Designing a minibinder against a ketosteroid isomerase-related protein

The binder covers a largely uncharged surface of a ketosteroid isomerase-related protein from Bacteroidota, made up of a helix, a neighbouring loop, nearby strand residues and the C-terminal tail. All structures and outcomes here are computational predictions, and no effect on binding has been measured by experiment.

Target sequence: MSTPSQLLQDYLRFVSEGKAQQAFELFAEDGAIELPYLNSIGAPHRWAGKETLQAFFKGFPASFPNFHFKDIVIHIETDTQAFGEYHAEATRNGQPYQQHYMGRLVAENGKIKLLREALDMSQVINTAPKAK

Starting binder, 93 residues: SKEAVKKAEKYFEQIEKGEILDDEEKMEELKELMEEAIEENPLNVYRFYRKAKKALKKLDKDDPKYKKRKKKLLKVLEEVFENDPILINSLKQ

In silico complex, binder last:
């Protein structure tokens, strides 16, 4: 059964390798991704349940071409949670995108119950669409 | 572009009331107003996302035309939000 840190490392790897289906499959049936600070600009910030998560991962490669995580450090692990810091690079809306995450992963029965990430909102705002 | 935002929001209010979805000229104008507003201020994309989500939620599910009207609104939104598939996919859920 995967540990919380193994789940986080696998998630980051699958996303970086463009393996969206494999990343999606790490989640429990009632699992969720949250990025709560996206709410400050009115963007969607929580995707919960298998259908919603599948739709999220389906759209991710086109929204963030060449997205990959780097500089991954897991600082804390308990029996049920992992906490790490990691960076990412991508293109977003035709612009270079650099991101810095703090992520808390909650595991349940060897699956991701919750991945909750804080991120640098200035990077989101600075790469918002400029023109169609 | 405050005028484009104001007019687009008024069209969303009409859509909430079951109006204008059958009016191709007004739906094209709504698309153009949103595109103009987003060009002036890219964060308007999230303003329109919230308006679109509210309008979709308010559509009368008992209306015989519900499915057709929902599809028409989503088509316009897909064209406006085409650079953010996560955003449009979030509306469909």
């Amino acid at each position: 059964m995967s540990t919380p840190s193994q789940l986080l490392q696998d998630y980051l790897r699958f996303v970086s390798e463009g393996k969206a289906q494999q990343a999606f499959e790490l989640f429990a049936e009632d699992g969720a991704i949250e990025l709560p600070y996206l709410n400050s600009i009115g963007a969607p910030h929580r995707w919960a349940g298998k259908e919603t998560l599948q739709a999220f991962f389906k759209g991710f490669p086109a929204s963030f071409p060449n997205f990959h995580f780097k500089d991954i450090v897991i600082h804390i692990e308990t029996d049920t949670q992992a906490f790490g810091e990691y960076h990412a690079e991508a293109t977003r809306n035709g612009q270079p995108y650099q991101q810095h995450y703090m992520g808390r992963l909650v595991a349940e029965n060897g699956k991701i119950k919750l991945l909750r990430e804080a991120l640098d909102m200035s990077q989101v705002i600075n790469t918002a669409p400029k023109a169609k | 572009s405050k005028e484009a935002v104001k007019k687009a929001e008024k069209y969303f209010e009409q859509i909430e009331k079951g109006e204008i979805l059958d009016d191709e000229e007004k739906m094209e104008e709504l698309k153009e107003l949103m595109e103009e507003a987003i060009e002036e201020n890219p964060l308007n994309v999230y303003r329109f996302y919230r308006k679109a989500k509210k309008a979709l939620k308010k559509l009368d599910k008992d209306d015989p035309k519900y499915k057709k009207r929902k599809k028409k609104l989503l088509k316009v939104l897909e064209e406006v939000f085409e650079n953010d598939p996560i955003l449009i996919n979030s509306l469909k859920q």

At the start, binder helix 3 lies along target I41 to P44 and reaches target I125 and P129. Helix 5 follows the target helix from T52 to S63, with binder I86 nestled among target W47, F56, F60 and F64. All mutations are in the binder. Each candidate is compared with the reference, the top-ranked design up to that point.

1. I38Q + Y46F ranks far worse than the starting design. The candidate cannot be placed reliably on the target, so its contacts are unknown. In the reference, I38 in helix 2 only grazes target P129 and K130, while Y46 in helix 3 covers target I41, G42 and A43 and hydrogen-bonds to target R92. Phenylalanine lacks the hydroxyl, a plausible cost, though glutamine may also contribute.

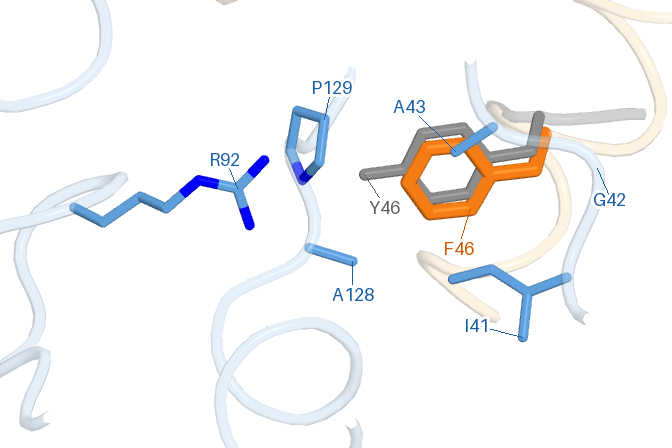
Y46F near target I41, G42, A43 and R92, with the old side chain gray, the new one orange and target residues blue. Throughout, dashed lines are the polar contacts of just the one model drawn; only those that persist from model to model count as bonds in the text.

2. L43E + R50D + Q93L underperforms badly in silico, with no dependable binding geometry. The reference has L43 against target I125, R50 against target G42 and the terminal Q93 against target T52. Two new carboxylates on helix 3, one replacing a hydrophobic contact, may suit this uncharged patch poorly, but the three mutations cannot be separated.

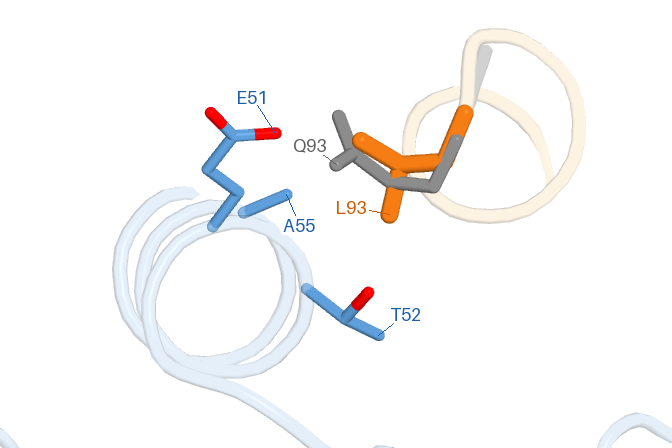
Q93L with target E51, T52 and A55.

3. With E35D + P42K, the modelled interaction gets weaker and the binder's placement becomes uncertain. Both original residues are peripheral: E35 in helix 2 brushes target K132, and P42 in helix 3 brushes target A128 and P129. Such faint contacts do not explain the decline.

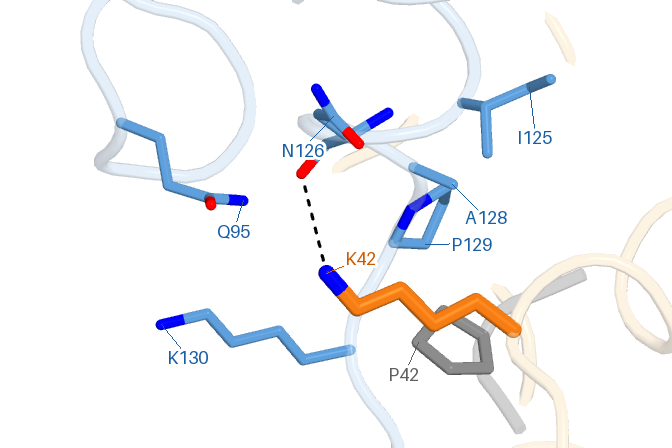
P42K near target I125, A128, P129 and K130.

4. L87K + Q93F ranks much worse, and the model finds no convincing arrangement for the pair of proteins. L87 in helix 5 had rested on target P44, and Q93 on target T52. A charged lysine is probably a poor partner for the nonpolar proline ring, although the bulky phenylalanine could also be responsible.

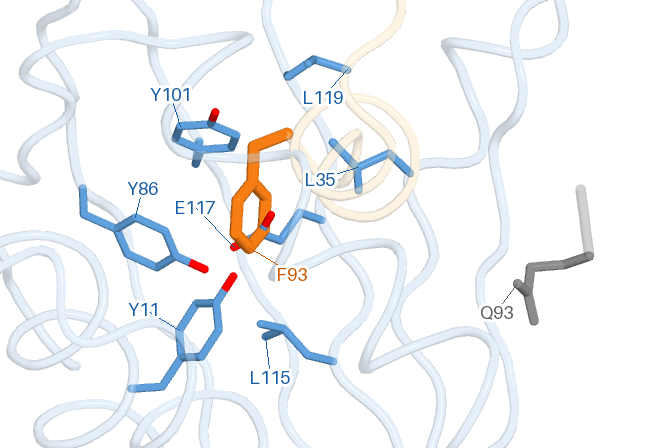
Q93F, laid onto the earlier design's pose, with target Y11, L35, Y86 and Y101 among the residues drawn.

5. E39R + Q93L outperforms the starting design in silico. In helix 2, E39 hardly reached target A131, whereas R39 lies against it. L93 keeps the contact with target T52, whose methyl group may suit a nonpolar neighbour. These changes apparently outweigh binder S90 losing its contact with target P44 and its hydrogen bond to target W47. Both mutations enter the reference.

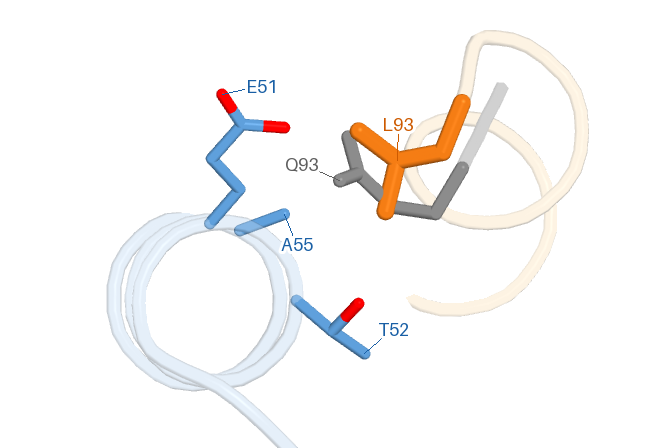
Q93L beside target E51, T52 and A55.

6. L43Y + L87S makes the modelled interaction much weaker and leaves no trustworthy pose. The two leucines had met target I125 and P44, respectively. One gives way to a larger aromatic and the other to a small polar residue, so either could spoil a hydrophobic fit.

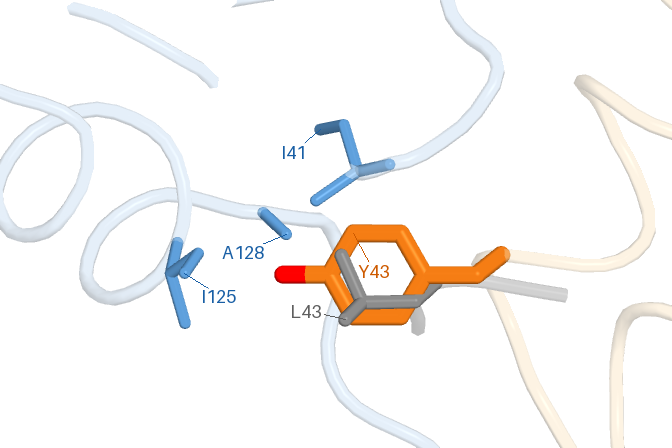
L43Y with target I41, I125 and A128.

7. P85K + S90T, both in helix 5, ranks better. Like the proline, K85 lies against target G59 and A62, and its backbone now hydrogen-bonds to target S63. T90 recovers the P44 contact and W47 hydrogen bond that S90 had lost, perhaps because its methyl group helps seat the hydroxyl. Binder L93 also reaches target A55. The pair is carried forward.

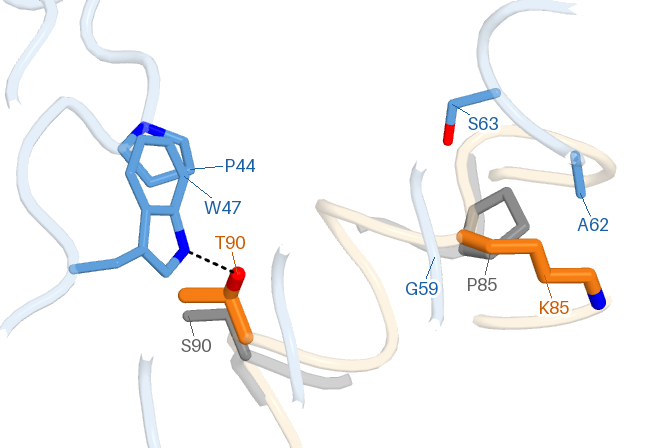
P85K and S90T with target P44, W47, G59, A62 and S63.

8. I38Y + R50N + N89L underperforms the reference in silico. Position 38 shifts from target A131 to P129, and N50 hydrogen-bonds to the backbone of target G42. L89 in helix 5 touches target A55 and K58 but cannot make the asparagine's hydrogen bond to the A55 backbone. Binder L43, V45 and E82 also lose target I125, P129 and K132, respectively, suggesting a looser hold on the target's C-terminal region.

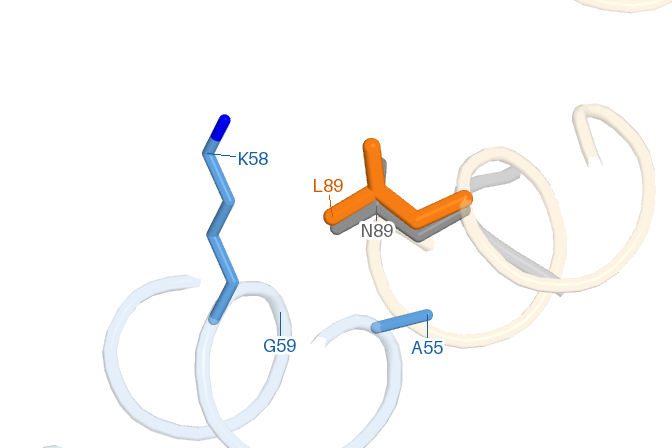
N89L with target A55, K58 and G59.

9. For V45A + D84N, the ranking is far worse and the docked position is unreliable. V45 in helix 3 had leaned on target P129, which the shorter alanine may not reach. D84, in the loop before helix 5, only skims target S63, R92 and P129, but neutralizing it could remove an attraction to the arginine.

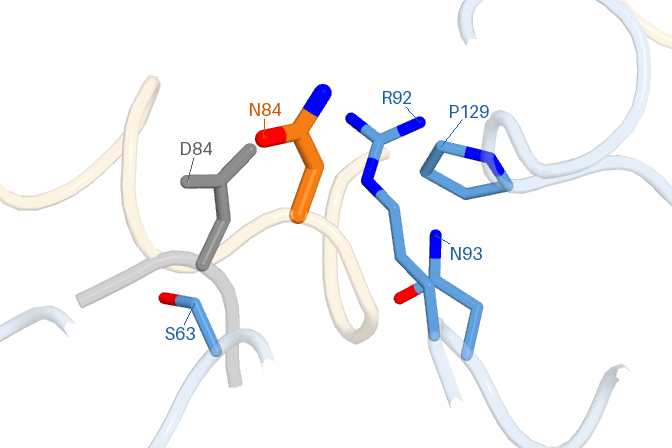
D84N near target S63, R92, N93 and P129.

10. P42S + L87M leaves the modelled interaction about as strong as before. S42 stays at the fringe of the target's C-terminal region, and M87 takes over the contact with target P44, as a similarly hydrophobic side chain might. Binder D84 gains a salt bridge to target R92, while binder R39 and T90 come away from target A131 and P44. The reference stays unchanged.

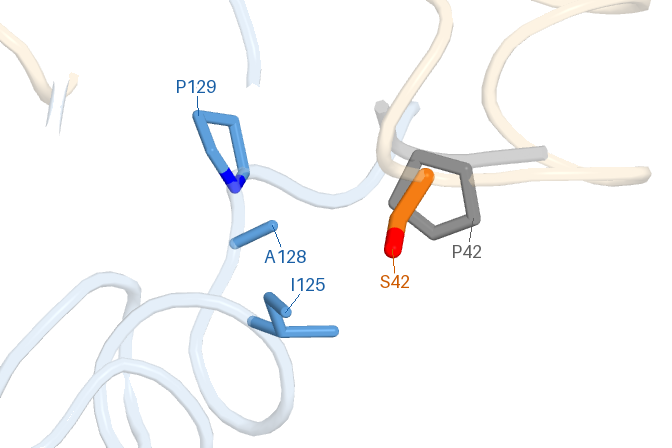
P42S near target I125, A128 and P129.

11. K85G + T90S ranks about level with the reference. G85 gives up the contacts with target G59 and A62 but retains the backbone hydrogen bond to S63. S90 has no persistent partner, and binder I86 loses target G59. Helix 3 may compensate: L43 reaches target I41, Y46 reaches target P44, and R50 hydrogen-bonds to the target G42 backbone. Neither mutation is kept.

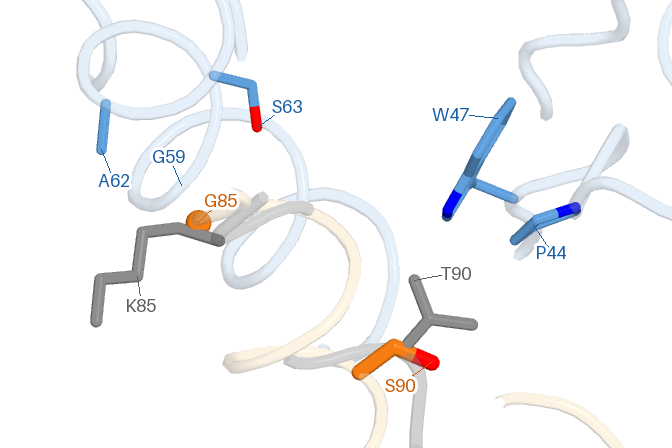
K85G and T90S with target P44, W47, G59, A62 and S63.

12. L43W + N83D underperforms by a wide margin in silico. W43 keeps target I125 and adds I41, while D83, in the loop before helix 5, remains as marginal to target A62 and S63 as the asparagine was. The contacts offer no clear cause. Indole bulk or an extra negative charge might be at fault, and touching more residues is no guarantee of improvement.

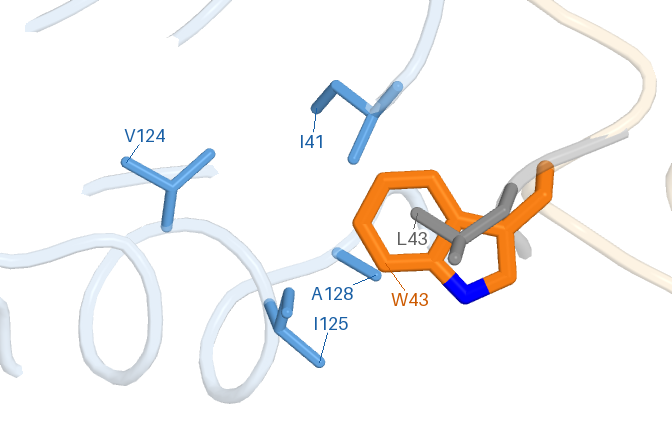
L43W with target I41, V124, I125 and A128.

13. Under R39Y + L87K, the modelled interaction weakens sharply and no pose is credible. In the reference, R39 lies on target A131 and hydrogen-bonds to the K132 backbone, which a rigid tyrosine may not reproduce. Lysine again replaces the leucine facing target P44, echoing candidate 4, though again with a second mutation present.

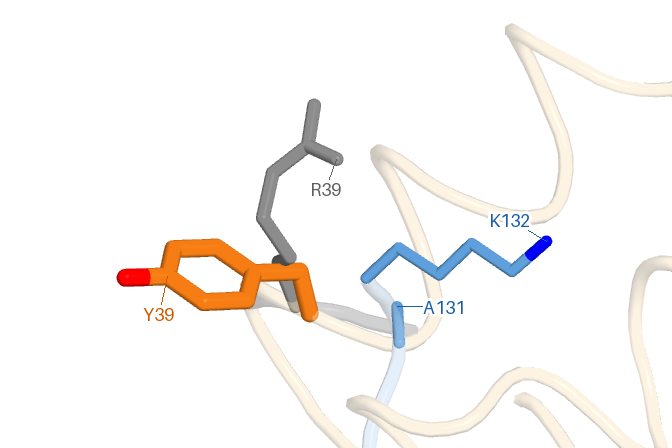
R39Y, laid onto the earlier design's pose, with target A131 and K132.

14. Y46F + L93M ranks worse. F46 still covers target I41 and A43 and also touches G42, but the hydrogen bond to target R92 is gone. M93 retains target E51 and A55 while losing T52, and binder E82 parts from target K132. Together with candidate 1, this suggests that the tyrosine hydroxyl matters, without isolating it.

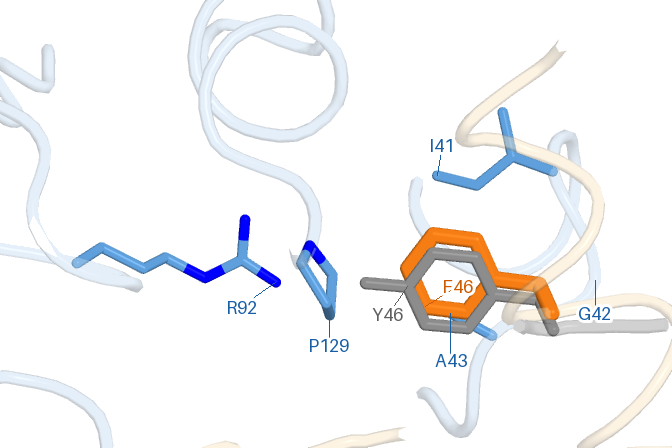
Y46F with target I41, G42, A43, R92 and P129.

15. K85T + L87M + L93I strengthens the modelled interaction. T85 preserves the lysine's contacts and adds hydrogen bonds to target S63 and to the backbone of G59 and S63. M87 stays on target P44 and I93 on target E51, T52 and A55, although binder T90 slips off P44. A short hydroxyl side chain close to the target backbone is the likeliest benefit, but the credit is shared. All three mutations join the reference.

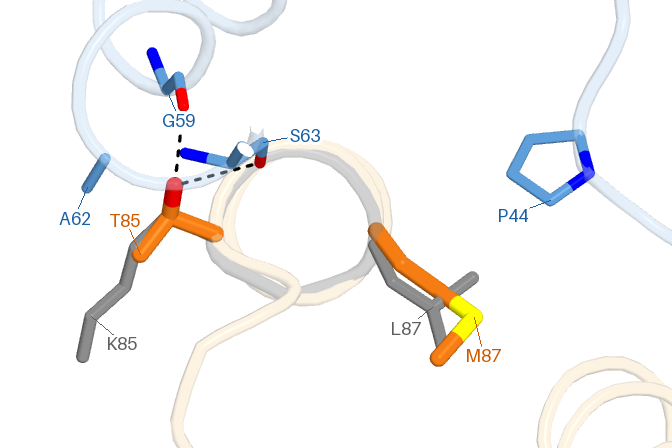
K85T and L87M with target P44, G59, A62 and S63.

16. E35D + P42Y + R50K ranks much worse. The shorter D35 no longer holds target A131, Y42 presses against target A128 and P129, and K50 keeps target G42. Binder L43 trades target I125 for I41, and Y46 gains target P44. Binder I38 loses target A131, and R39 loses its hydrogen bond to K132. The new ring may be pushing the target's tail away from helix 2.

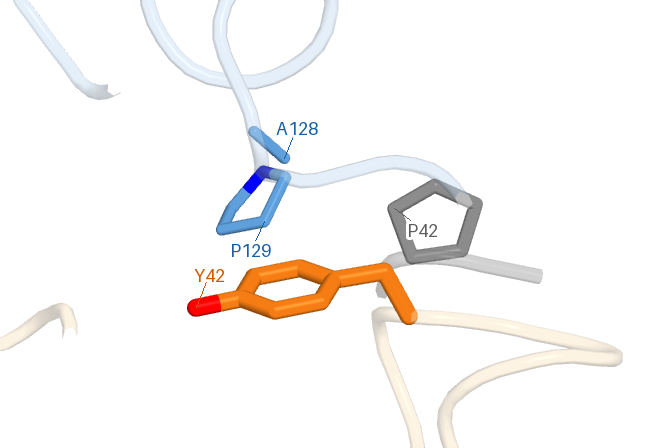
P42Y with target A128 and P129.

17. P42S + I93L underperforms in silico. S42 remains peripheral, and L93 meets the same target residues as isoleucine, E51, T52 and A55, so the contacts leave the loss unexplained. Since P42S was part of a neutral pair in candidate 10, isoleucine's shape may fit better here, but that comparison involves a different background.

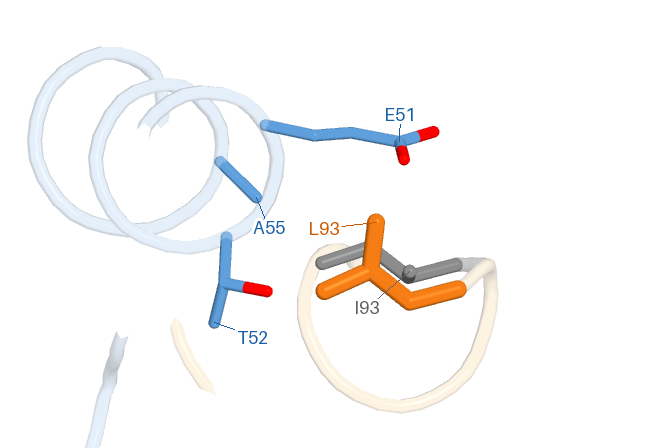
I93L with target E51, T52 and A55.

The best design overall is candidate 15, which carries E39R + P85T + L87M + S90T + Q93I relative to the start. It ranks far better than the starting design, and its interface is predicted with confidence.

Final binder: SKEAVKKAEKYFEQIEKGEILDDEEKMEELKELMEEAIRENPLNVYRFYRKAKKALKKLDKDDPKYKKRKKKLLKVLEEVFENDTIMINTLKI

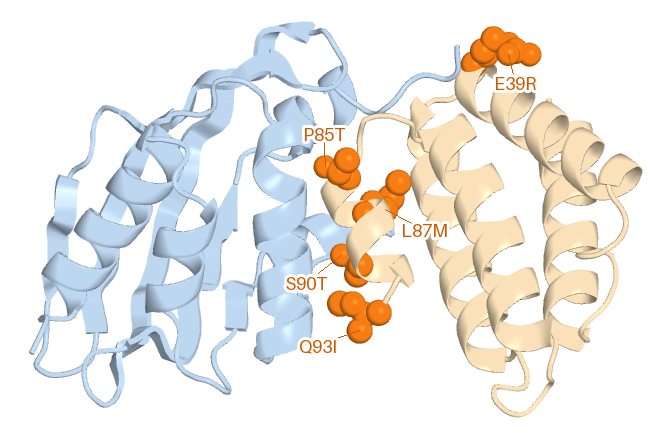
The final complex, with the target pale blue, the binder pale orange and side chains that differ from the start as orange spheres.

Along the target helix, the predictions favor a hydrophobic centre edged with short hydrogen-bonding side chains. Binder I86, never mutated, sits among target W47, F56, F60 and F64. Around it, T85 bonds to target G59 and S63, N89 to the target A55 backbone, and T90 to target W47. Position 87 suits leucine or methionine against target P44, and position 93 an aliphatic residue, with isoleucine in the best design, against target T52 and A55.

On the other side, they favor Y46 with its hydroxyl toward target R92, Y49 on target P44, R50 on target G42, and modest hydrophobic residues at 43 and 45 for target I125 and P129. E35, I38 and R39 hold the target's tail around A131, while E82 and D84 form salt bridges with target K132 and R92.

The predictions argue against lysine or serine at 87, charge or aromatic bulk at 43, lysine or tyrosine at 42, and removing the hydroxyl at 46. Each of these was tried alongside other mutations, so they remain inferences about what this surface prefers.